The starting design is a helical minibinder of 93 residues that lays its first and third helices across a surface made mostly of β-strands. That surface belongs to the target, a bacterial Coenzyme Q-binding protein COQ10 START domain-containing protein.

Target sequence: MKVYELNVTHQIDAPLDKVFDFFSKPENLSEITPAKLGFNILTPSPIKMEKGTLIDYTIKLAGIPLRWRSLITEYDPPKKFVDEQLNGPYSYWHHTHSFRAVNSGVEMNDVVRYAIPMGIIGRFMHAIWIKRDLNKIFNHRKQVIDNLLAAENK

Starting binder sequence: GVREMKDIQLKIHKLMPEIIQYLENGELEKAYERIKELEKLVKEAKKVVKRMKKNPEEAEEYKKALEGYNYAKRMLKQLRKDLAEAVKEALAQ

This is the structural model for those sequences.
């Protein structure tokens, strides 16, 4: 099994506890994910985030809505949480969310390790195109957050 | 039950990234030992899923547990195959 890695670092101009609280709530992630991905949470709100929490949602992959089930395998606020796929479009999905206070706010780091089933590669995307699209998603999320913070400061 | 399955799933999902890392680093003996642990956990998950299937009050949670078990079973098969390939490559050198 070939495992790929995406490692993205962004800075958010806000307090550590606020940044962690925002990103550790799946409802907030749904609002900052590009609308064309059709990110829709199926698990009833409010979701209690902790080690062992299951989250069901849908996403669109090439316009096709697919169910995704995530397991929270680590939960260490305000520093870190980990979600892994139990059922979804990848053969393997492991996403580490890390948060560290820095002089200019919070350094947020996303490390995704993933494997792709052959059928999906042959029909929809090559591995390099998936990595590019994941980068666009994280950059979009940062853009939305930066805009929301600018509006609050006004 | 539901709690027992959740505990097993958490242990499985701790082992999977460790095994992947050991295989990538060429630490084949460590990968083998962790795969043996994973085999035991998958067998335990199978037993729990069978008990949940027989209990009508757990029918919805049974579907979730079955999906998690099937994922773990597929990953165990893949990781054993990856280990066998890595051992074969090491012996060819």
């Amino acid at each position: 099994m070939k495992v790929y890695e995406l490692n993205v670092t962004h800075q958010i101009d806000a307090p550590l506890d606020k940044v962690f609280d925002f990103f550790s709530k799946p409802e907030n992630l749904s609002e900052i994910t590009p609308a064309k991905l059709g990110f829709n949470i199926l698990t009833p709100s409010p979701i209690k985030m902790e080690k062992g929490t299951l989250i069901d949602y849908t996403i669109k992959l090439a316009g096709i809505p697919l169910r995704w089930r995530s397991l929270i395998t680590e939960y260490d606020p305000p520093k870190k949480f980990v979600d892994e796929q139990l059922n979804g479009p990848y053969s393997y999905w492991h996403h580490t969310h890390s948060f560290r206070a820095v002089n200019s706010g919070v350094e947020m780091n996303d490390v995704v390790r993933y494997a792709i089933p052959m059928g999906i590669i042959g029909r929809f995307m090559h591995a390099i195109w998936i990595k590019r699209d994941l980068n666009k998603i994280f950059n979009h999320r940062k853009q939305v957050i930066d805009n929301l913070l600018a509006a609050e400061n006004k | 039950g539901v709690r027992e399955m959740k505990d097993i799933q958490l242990k499985i999902h701790k082992l999977m990234p460790e095994i992947i890392q050991y295989l990538e680093n060429g630490e084949l003996e460590k990968a083998y030992e962790r795969i043996k642990e994973l085999e035991k956990l998958v067998k335990e998950a199978k037993k729990v899923v069978k008990r949940m299937k027989k209990n009508p009050e757990e029918a919805e949670e049974y579907k979730k547990a079955l999906e998690g078990y099937n994922y773990a079973k597929r990953m165990l098969k893949q990781l054993r195959k990856d280990l066998a390939e890595a051992v074969k490559e090491a012996l060819a050198q």

Helix 1 of the binder runs from the target's Lys51 and Gly52, past Leu71 and Glu84, to Tyr92, His94 and Arg113. Helix 3 lies alongside it, meeting the target's Arg69, Asn87, Leu86 and Met1. All structures and binding outcomes here come from computer prediction, and none has been measured in an experiment.

Each step makes one or two changes to the binder and compares the result with the reference, the best design so far. A change carries forward only when its design becomes the reference.

Step 1. What follows from Glu24Leu + Tyr71His? Glu24, in helix 1, forms a salt bridge with the target's Arg113, and Tyr71, in helix 3, rests against the target's Leu86.

Prediction: The pair is predicted to diminish binding greatly, and no reliable binding arrangement emerges. Leucine cannot pair with a charge, and histidine offers a smaller, more polar ring. Either loss could be responsible.

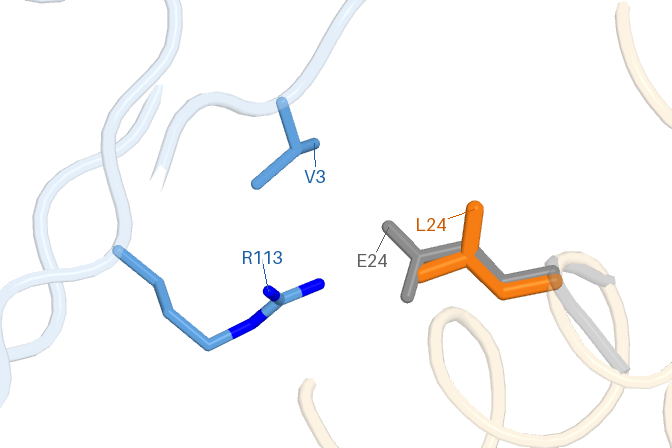
Glu24Leu, overlaid on the earlier pose near the target's Val3 and Arg113, with the old side chain gray, the new one orange and target residues blue. Here and below, any dashes link polar atoms that lie close in one sampled model; a bond that most other predictions lack is treated as absent in the text.

Step 2. How does Leu10Thr fare? Leu10, in helix 1, nestles against the target's Lys51, Gly52 and Leu71.

Prediction: Predicted binding is sharply reduced, and the binder's placement becomes uncertain. Threonine is shorter and carries a hydroxyl group, so it probably cannot cover this patch as leucine does.

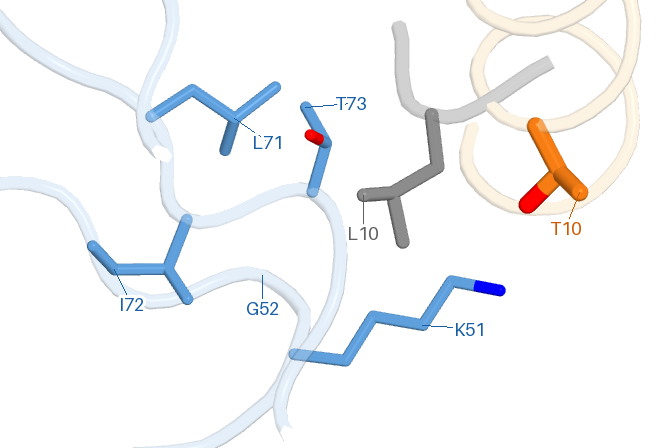
Leu10Thr beside the target's Lys51, Gly52, Leu71 and Thr73.

Step 3. What about Pro17Val + Ile20Leu, both in helix 1? Pro17 lies against the target's His94, and Ile20 against its Met1 and Tyr92.

Prediction: Together they are predicted to be very harmful, leaving no trustworthy pose. Both keep the side chain nonpolar, so shape may be the issue, though this step cannot say at which position.

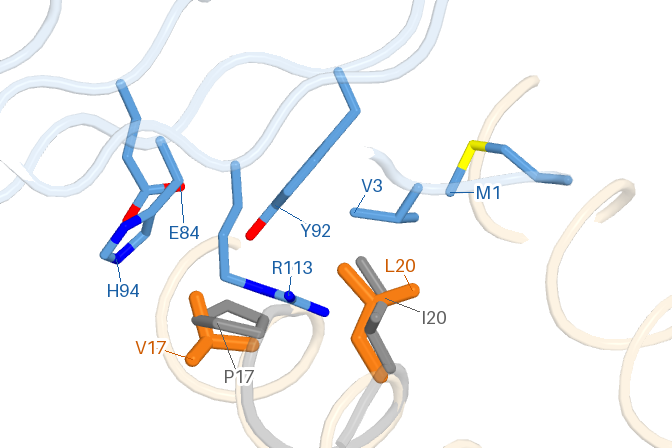
Pro17Val + Ile20Leu, overlaid on the earlier pose near the target's Met1, Tyr92 and His94.

Step 4. In helix 3, Lys64 lies against the target's Arg69. What does Lys64Phe do?

Prediction: It is predicted to boost binding, and this design becomes the reference. Phe64 keeps the contact with Arg69. The likely benefit is that one of two neighboring positive charges gives way to an aromatic ring, which is a good partner for arginine's flat, charged end.

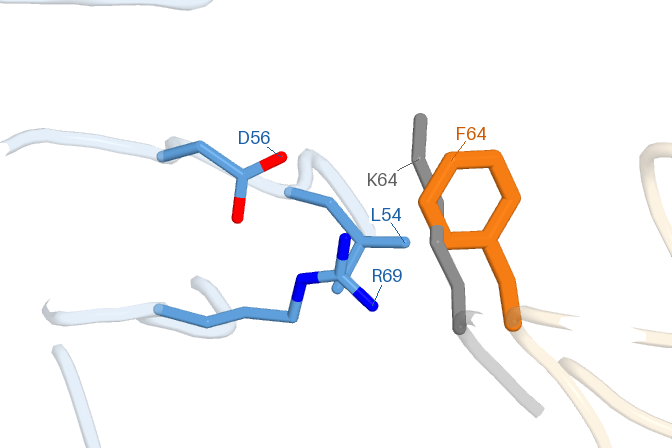
Lys64Phe with the target's Leu54, Asp56 and Arg69.

Step 5. What comes of Met16Val + Glu67Tyr? Met16, in helix 1, only grazes the target's Glu84. Glu67, in helix 3, makes a salt bridge with the target's Arg69 and a hydrogen bond with its Asn87.

Prediction: Predicted binding is improved, and both changes join Phe64 in the new reference. Val16 sits against the target's Tyr92, while Tyr67 hydrogen-bonds to Arg69 and lies against both it and Asn87. The binder's Phe64 also reaches the target's Leu54, although the binder's Met75 loses contact with Tyr92. Added packing may outweigh the lost salt bridge, but the credit cannot be divided between the changes.

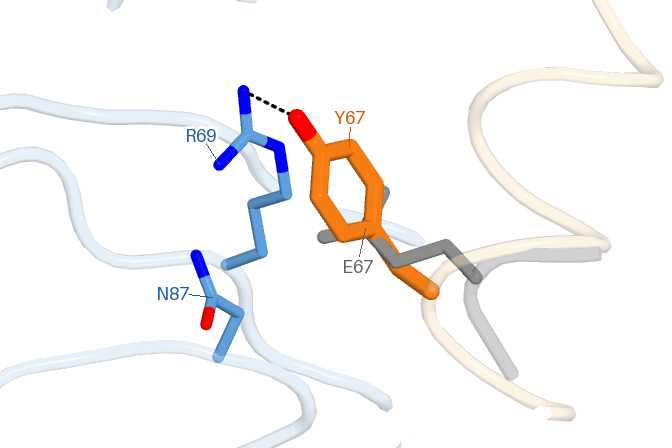
Glu67Tyr with the target's Arg69 and Asn87.

Step 6. Where does Lys6Pro + Val16Leu lead? Both sit in helix 1, with Lys6 touching the target's Gly52 and Val16 its Tyr92.

Prediction: The combination is predicted to diminish binding severely. Pro6 has no consistent contact with the target, and Leu16 only brushes Tyr92. Proline may disturb the start of the helix, or leucine may fit less neatly than compact valine, or both.

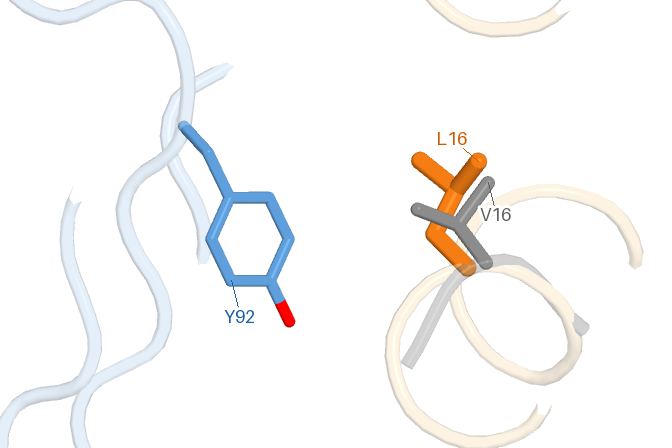
Val16Leu next to the target's Tyr92.

Step 7. What is the effect of Ile20Val + Glu24Leu? Ile20 contacts the target's Met1 and Tyr92, and Glu24 pairs with its Arg113.

Prediction: Predicted binding is greatly reduced. Val20 keeps Tyr92 but trades Met1 for the target's Val3, and Leu24 hardly reaches Arg113. The binder's Gln21 gains a hydrogen bond to Arg113, while its Asp82 stops packing against Met1. Glu24Leu has now appeared in two strongly unfavorable pairs, which suggests that the salt bridge matters, though neither step isolates it.

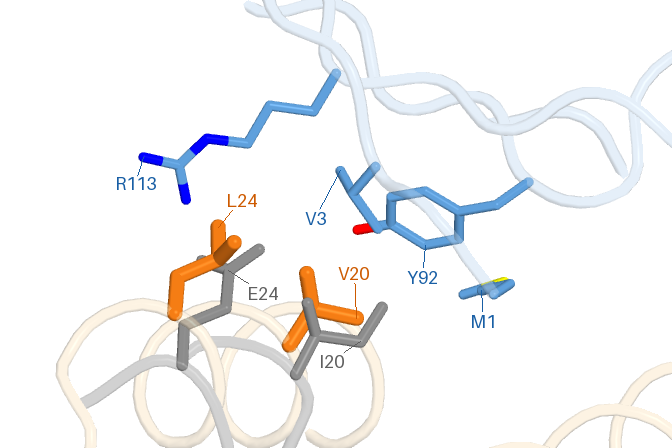
Ile20Val + Glu24Leu among the target's Met1, Val3, Tyr92 and Arg113.

Step 8. Tyr67 hydrogen-bonds to the target's Arg69 and lies against both it and Asn87. How does Tyr67Val compare?

Prediction: Predicted binding is essentially unchanged, and the reference keeps Tyr67. Val67 touches the target's Arg69 and Leu86 without making the hydrogen bond. Nonpolar contact appears to be enough here.

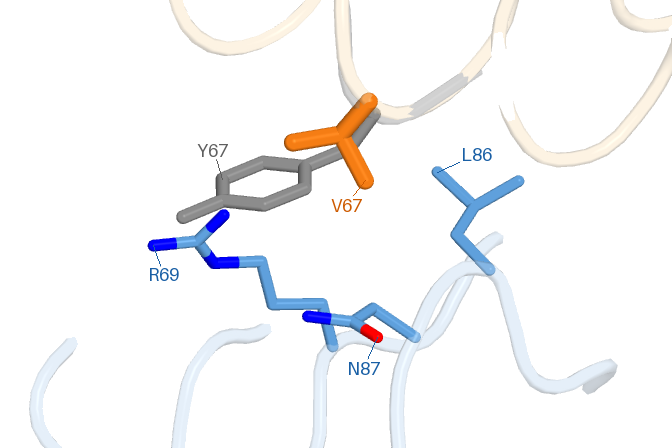
Tyr67Val with the target's Arg69, Leu86 and Asn87.

Step 9. What does Ile20Leu do by itself, given that Ile20 rests on the target's Met1 and Tyr92?

Prediction: It is predicted to be harmless but no real gain, so Ile20 stays. Leu20 holds both contacts and adds the target's Val3, as might be expected of a similarly sized nonpolar side chain. This points toward Pro17Val as the trouble in step 3, although the reference has changed since then.

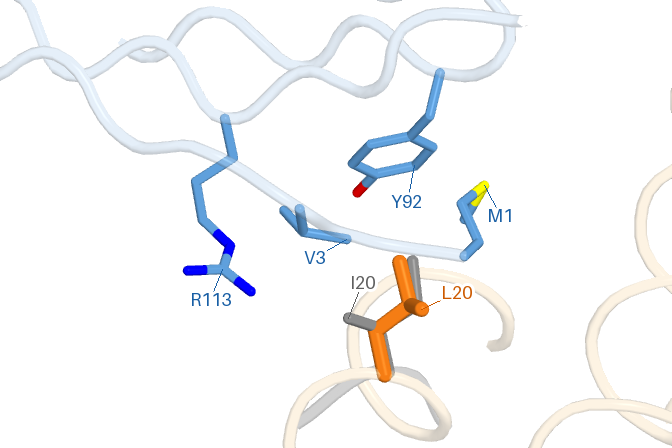
Ile20Leu among the target's Met1, Val3, Tyr92 and Arg113.

Step 10. What happens with Arg74Glu + Asp82Arg, two charge reversals in helix 3? Arg74 skims the target's Gln85, Leu86 and Ser91. Asp82 touches the target's Met1 and hydrogen-bonds to its backbone.

Prediction: The pair is predicted to be very harmful, and no dependable pose is found. Arginine probably cannot replace aspartate as a hydrogen-bond partner at the start of the target chain, but the reversal at position 74 may contribute too.

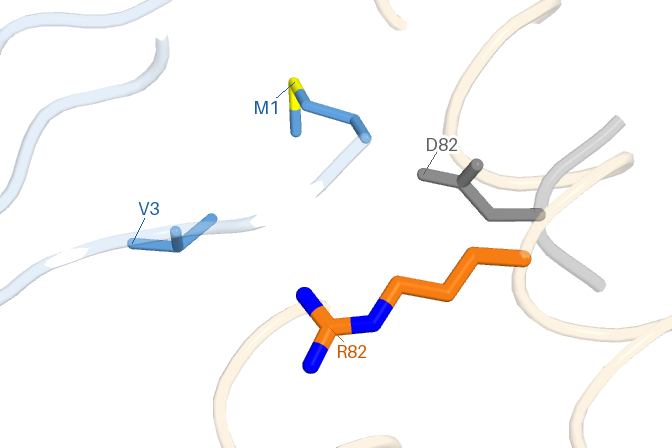
Asp82Arg near the target's Met1 and Val3.

Step 11. Gln9, in helix 1, leans on the target's Leu86 in the reference. What results from Gln9Ser?

Prediction: The change is predicted to diminish binding. Ser9 loses Leu86 and makes only glancing contact with the target's Leu71. Although glutamine is polar, its length probably supplies packing that serine cannot.

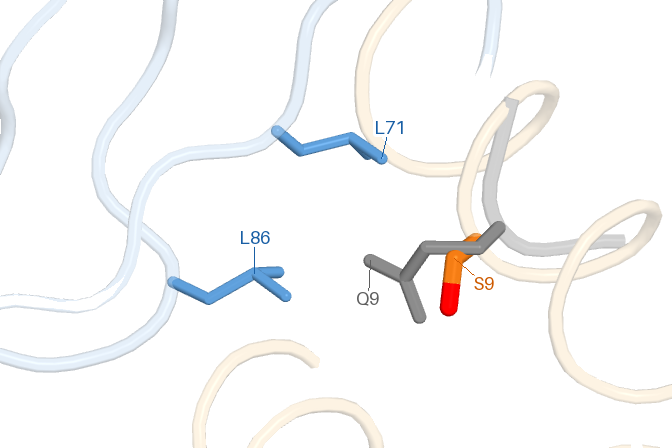
Gln9Ser with the target's Leu71 and Leu86.

Step 12. How does Arg74Tyr turn out, where Arg74 has only light contact with the target's Gln85, Leu86 and Ser91?

Prediction: Predicted binding is reduced. Tyr74 lies against Ser91 and hydrogen-bonds to it, and the binder's Met75 regains the target's Tyr92, but the binder's Gln78 loses the target's Met1. The contacts do not clearly explain the outcome, and they show that a new hydrogen bond need not make a better design.

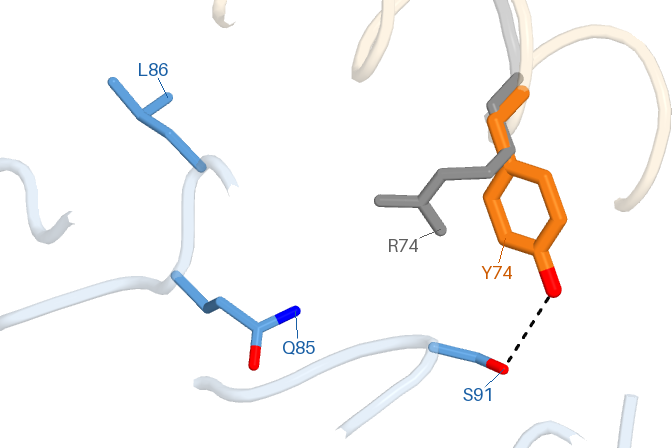
Arg74Tyr with the target's Gln85, Leu86 and Ser91.

Step 13. Met75, in helix 3, sits at the fringe of the target's Met1, Ser91 and Tyr92. What does Met75Glu bring?

Prediction: It is predicted to be strongly harmful. Glu75 contacts Ser91 and hydrogen-bonds to it, but the whole binder shifts. The binder's Leu10 leaves the target's Lys51 and Gly52, its Gln9 trades Leu86 for hydrogen bonds to Arg69 and Asn87, and its Lys6 meets Leu54. A charge may be poorly tolerated in this partly nonpolar spot, displacing packing far along the interface.

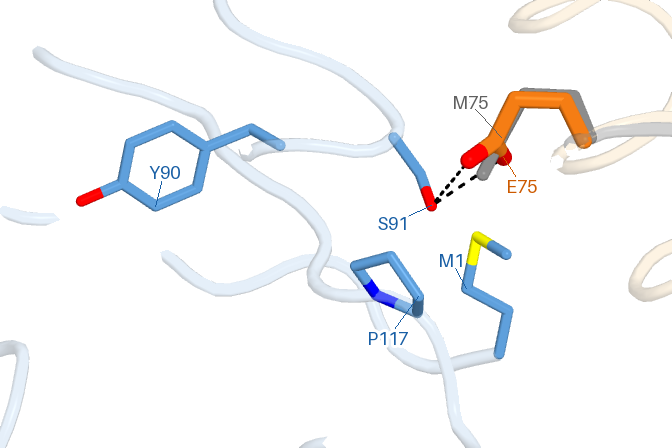
Met75Glu, with the old binder overlaid on the new pose, near the target's Met1, Tyr90, Ser91 and Pro117.

Step 14. What is the outcome of Pro17Phe, at the point where helix 1 meets the target's His94?

Prediction: The change is predicted to be helpful, and Phe17 enters the reference. It keeps the His94 contact, and the binder's Gln21 gains a hydrogen bond to the target's Arg113. An aromatic ring plausibly offers histidine a broader surface than proline does. Removing a mid-helix proline may also help, though valine did that in step 3 without rescuing its design.

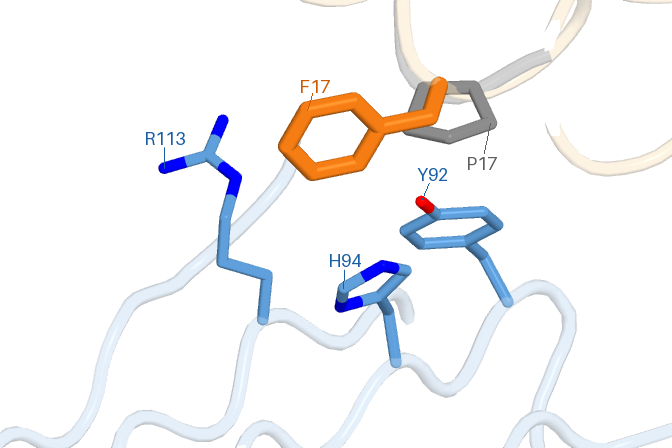
Pro17Phe with the target's Tyr92, His94 and Arg113.

Step 15. Gln78, in helix 3, touches the target's Met1. What follows from Gln78Pro?

Prediction: Predicted binding is reduced. Pro78 scarcely reaches Met1, and the binder's Asp82 also stops packing against it, although the binder's Met75 picks up the target's Tyr92. Proline is short and cannot donate a backbone hydrogen bond, so it probably unsettles the stretch of helix that holds Met1.

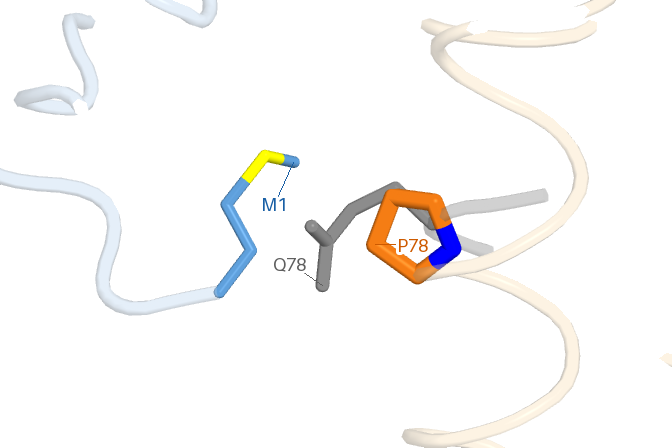
Gln78Pro beside the target's Met1.

Step 16. With Phe17 lying against the target's His94, what does Phe17Trp do?

Prediction: Predicted binding is about the same, so Phe17 remains. Trp17 also rests on His94, suggesting that either aromatic ring serves. The hydrogen bond from the binder's Gln21 to the target's Arg113 disappears at no evident cost, so it is unlikely to have been the main gain in step 14.

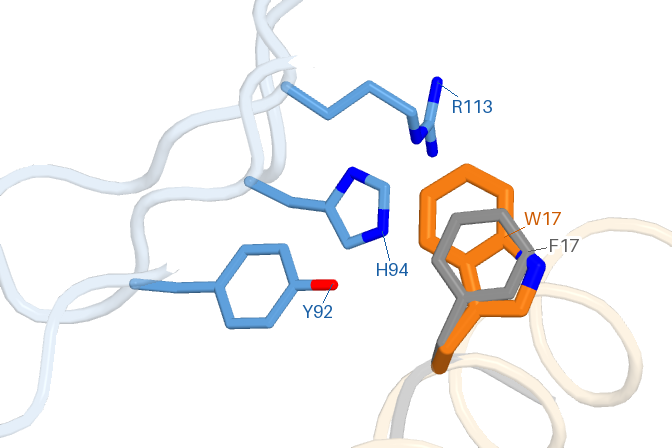
Phe17Trp with the target's Tyr92, His94 and Arg113.

Step 17. What about Phe17Ala + Tyr71Gly? Phe17 covers the target's His94, and the binder's Tyr71 covers the target's Leu86.

Prediction: The pair is predicted to diminish binding drastically, with no credible pose remaining. Each helix loses an aromatic contact, and glycine may also loosen helix 3. The share due to each change is unknown.

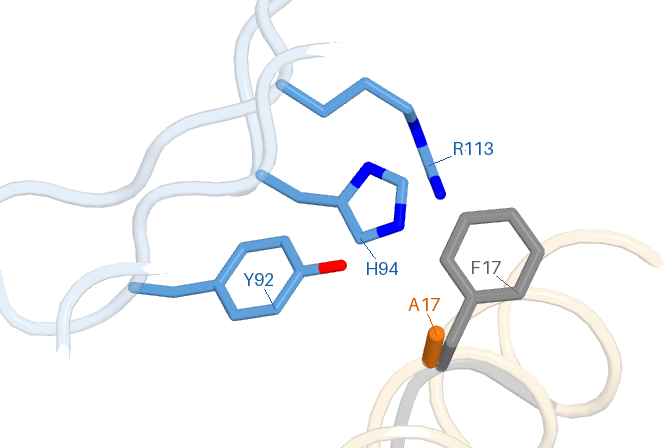
Phe17Ala near the target's Tyr92, His94 and Arg113.

Step 18. How does Tyr67Val fare now that the reference contains Phe17? Here Tyr67 lies against the target's Arg69 and Asn87.

Prediction: It is again predicted to be harmless, with no clear gain, and Tyr67 stays. Val67 touches the target's Arg69 and Leu86 as before, supporting the view that this position does not require a ring.

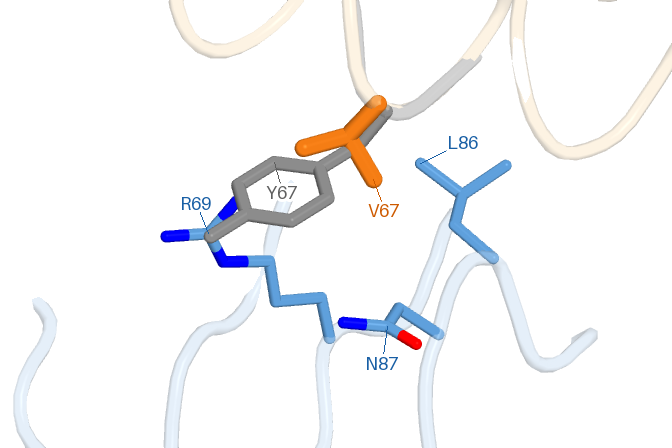
Tyr67Val beside the target's Arg69, Leu86 and Asn87.

The best design overall is the reference from step 14, which carries Met16Val + Pro17Phe + Lys64Phe + Glu67Tyr. Its predicted binding is greatly improved over the start, and its interface is modelled with confidence.

Final binder sequence: GVREMKDIQLKIHKLVFEIIQYLENGELEKAYERIKELEKLVKEAKKVVKRMKKNPEEAEEYKFALYGYNYAKRMLKQLRKDLAEAVKEALAQ

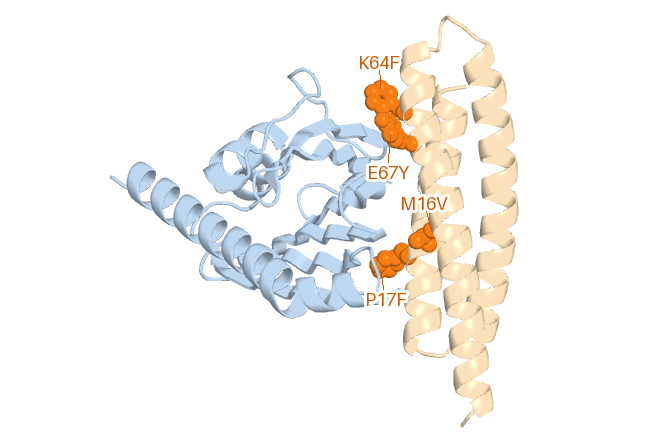
The whole final complex, with the target pale blue, the binder pale orange and the side chains that differ from the start as orange spheres.

What, then, does this target want from a binder? Along helix 1, the predictions favor leucine at position 10 against the target's Lys51 and Gly52, a side chain as long as glutamine at 9 to reach Leu86, and an aromatic ring at 17 against His94. Isoleucine or leucine suits position 20, over the target's Met1 and Tyr92. The binder's His13 contacts the target's Leu71, Thr73, Glu84 and Leu86 in both the starting and final designs, but was never varied.

Along helix 3, they favor phenylalanine at 64 and tyrosine or valine at 67, both positions facing the target's Arg69. They also favor keeping Arg74, which in the final model hydrogen-bonds to the backbone of the target's Ser91, along with Met75 and Gln78 beside the target's Met1.

The evidence is less direct for the binder's Lys6 at Gly52, Val16 at Tyr92, Glu24 at Arg113, Tyr71 at Leu86 and Asp82 at Met1. These were changed only in pairs, but the best-scoring design has them all. The predictions weigh against small polar residues at 9 and 10, tyrosine at 74, a negative charge at 75 and proline at 78, and more generally against giving up established packing for a new hydrogen bond.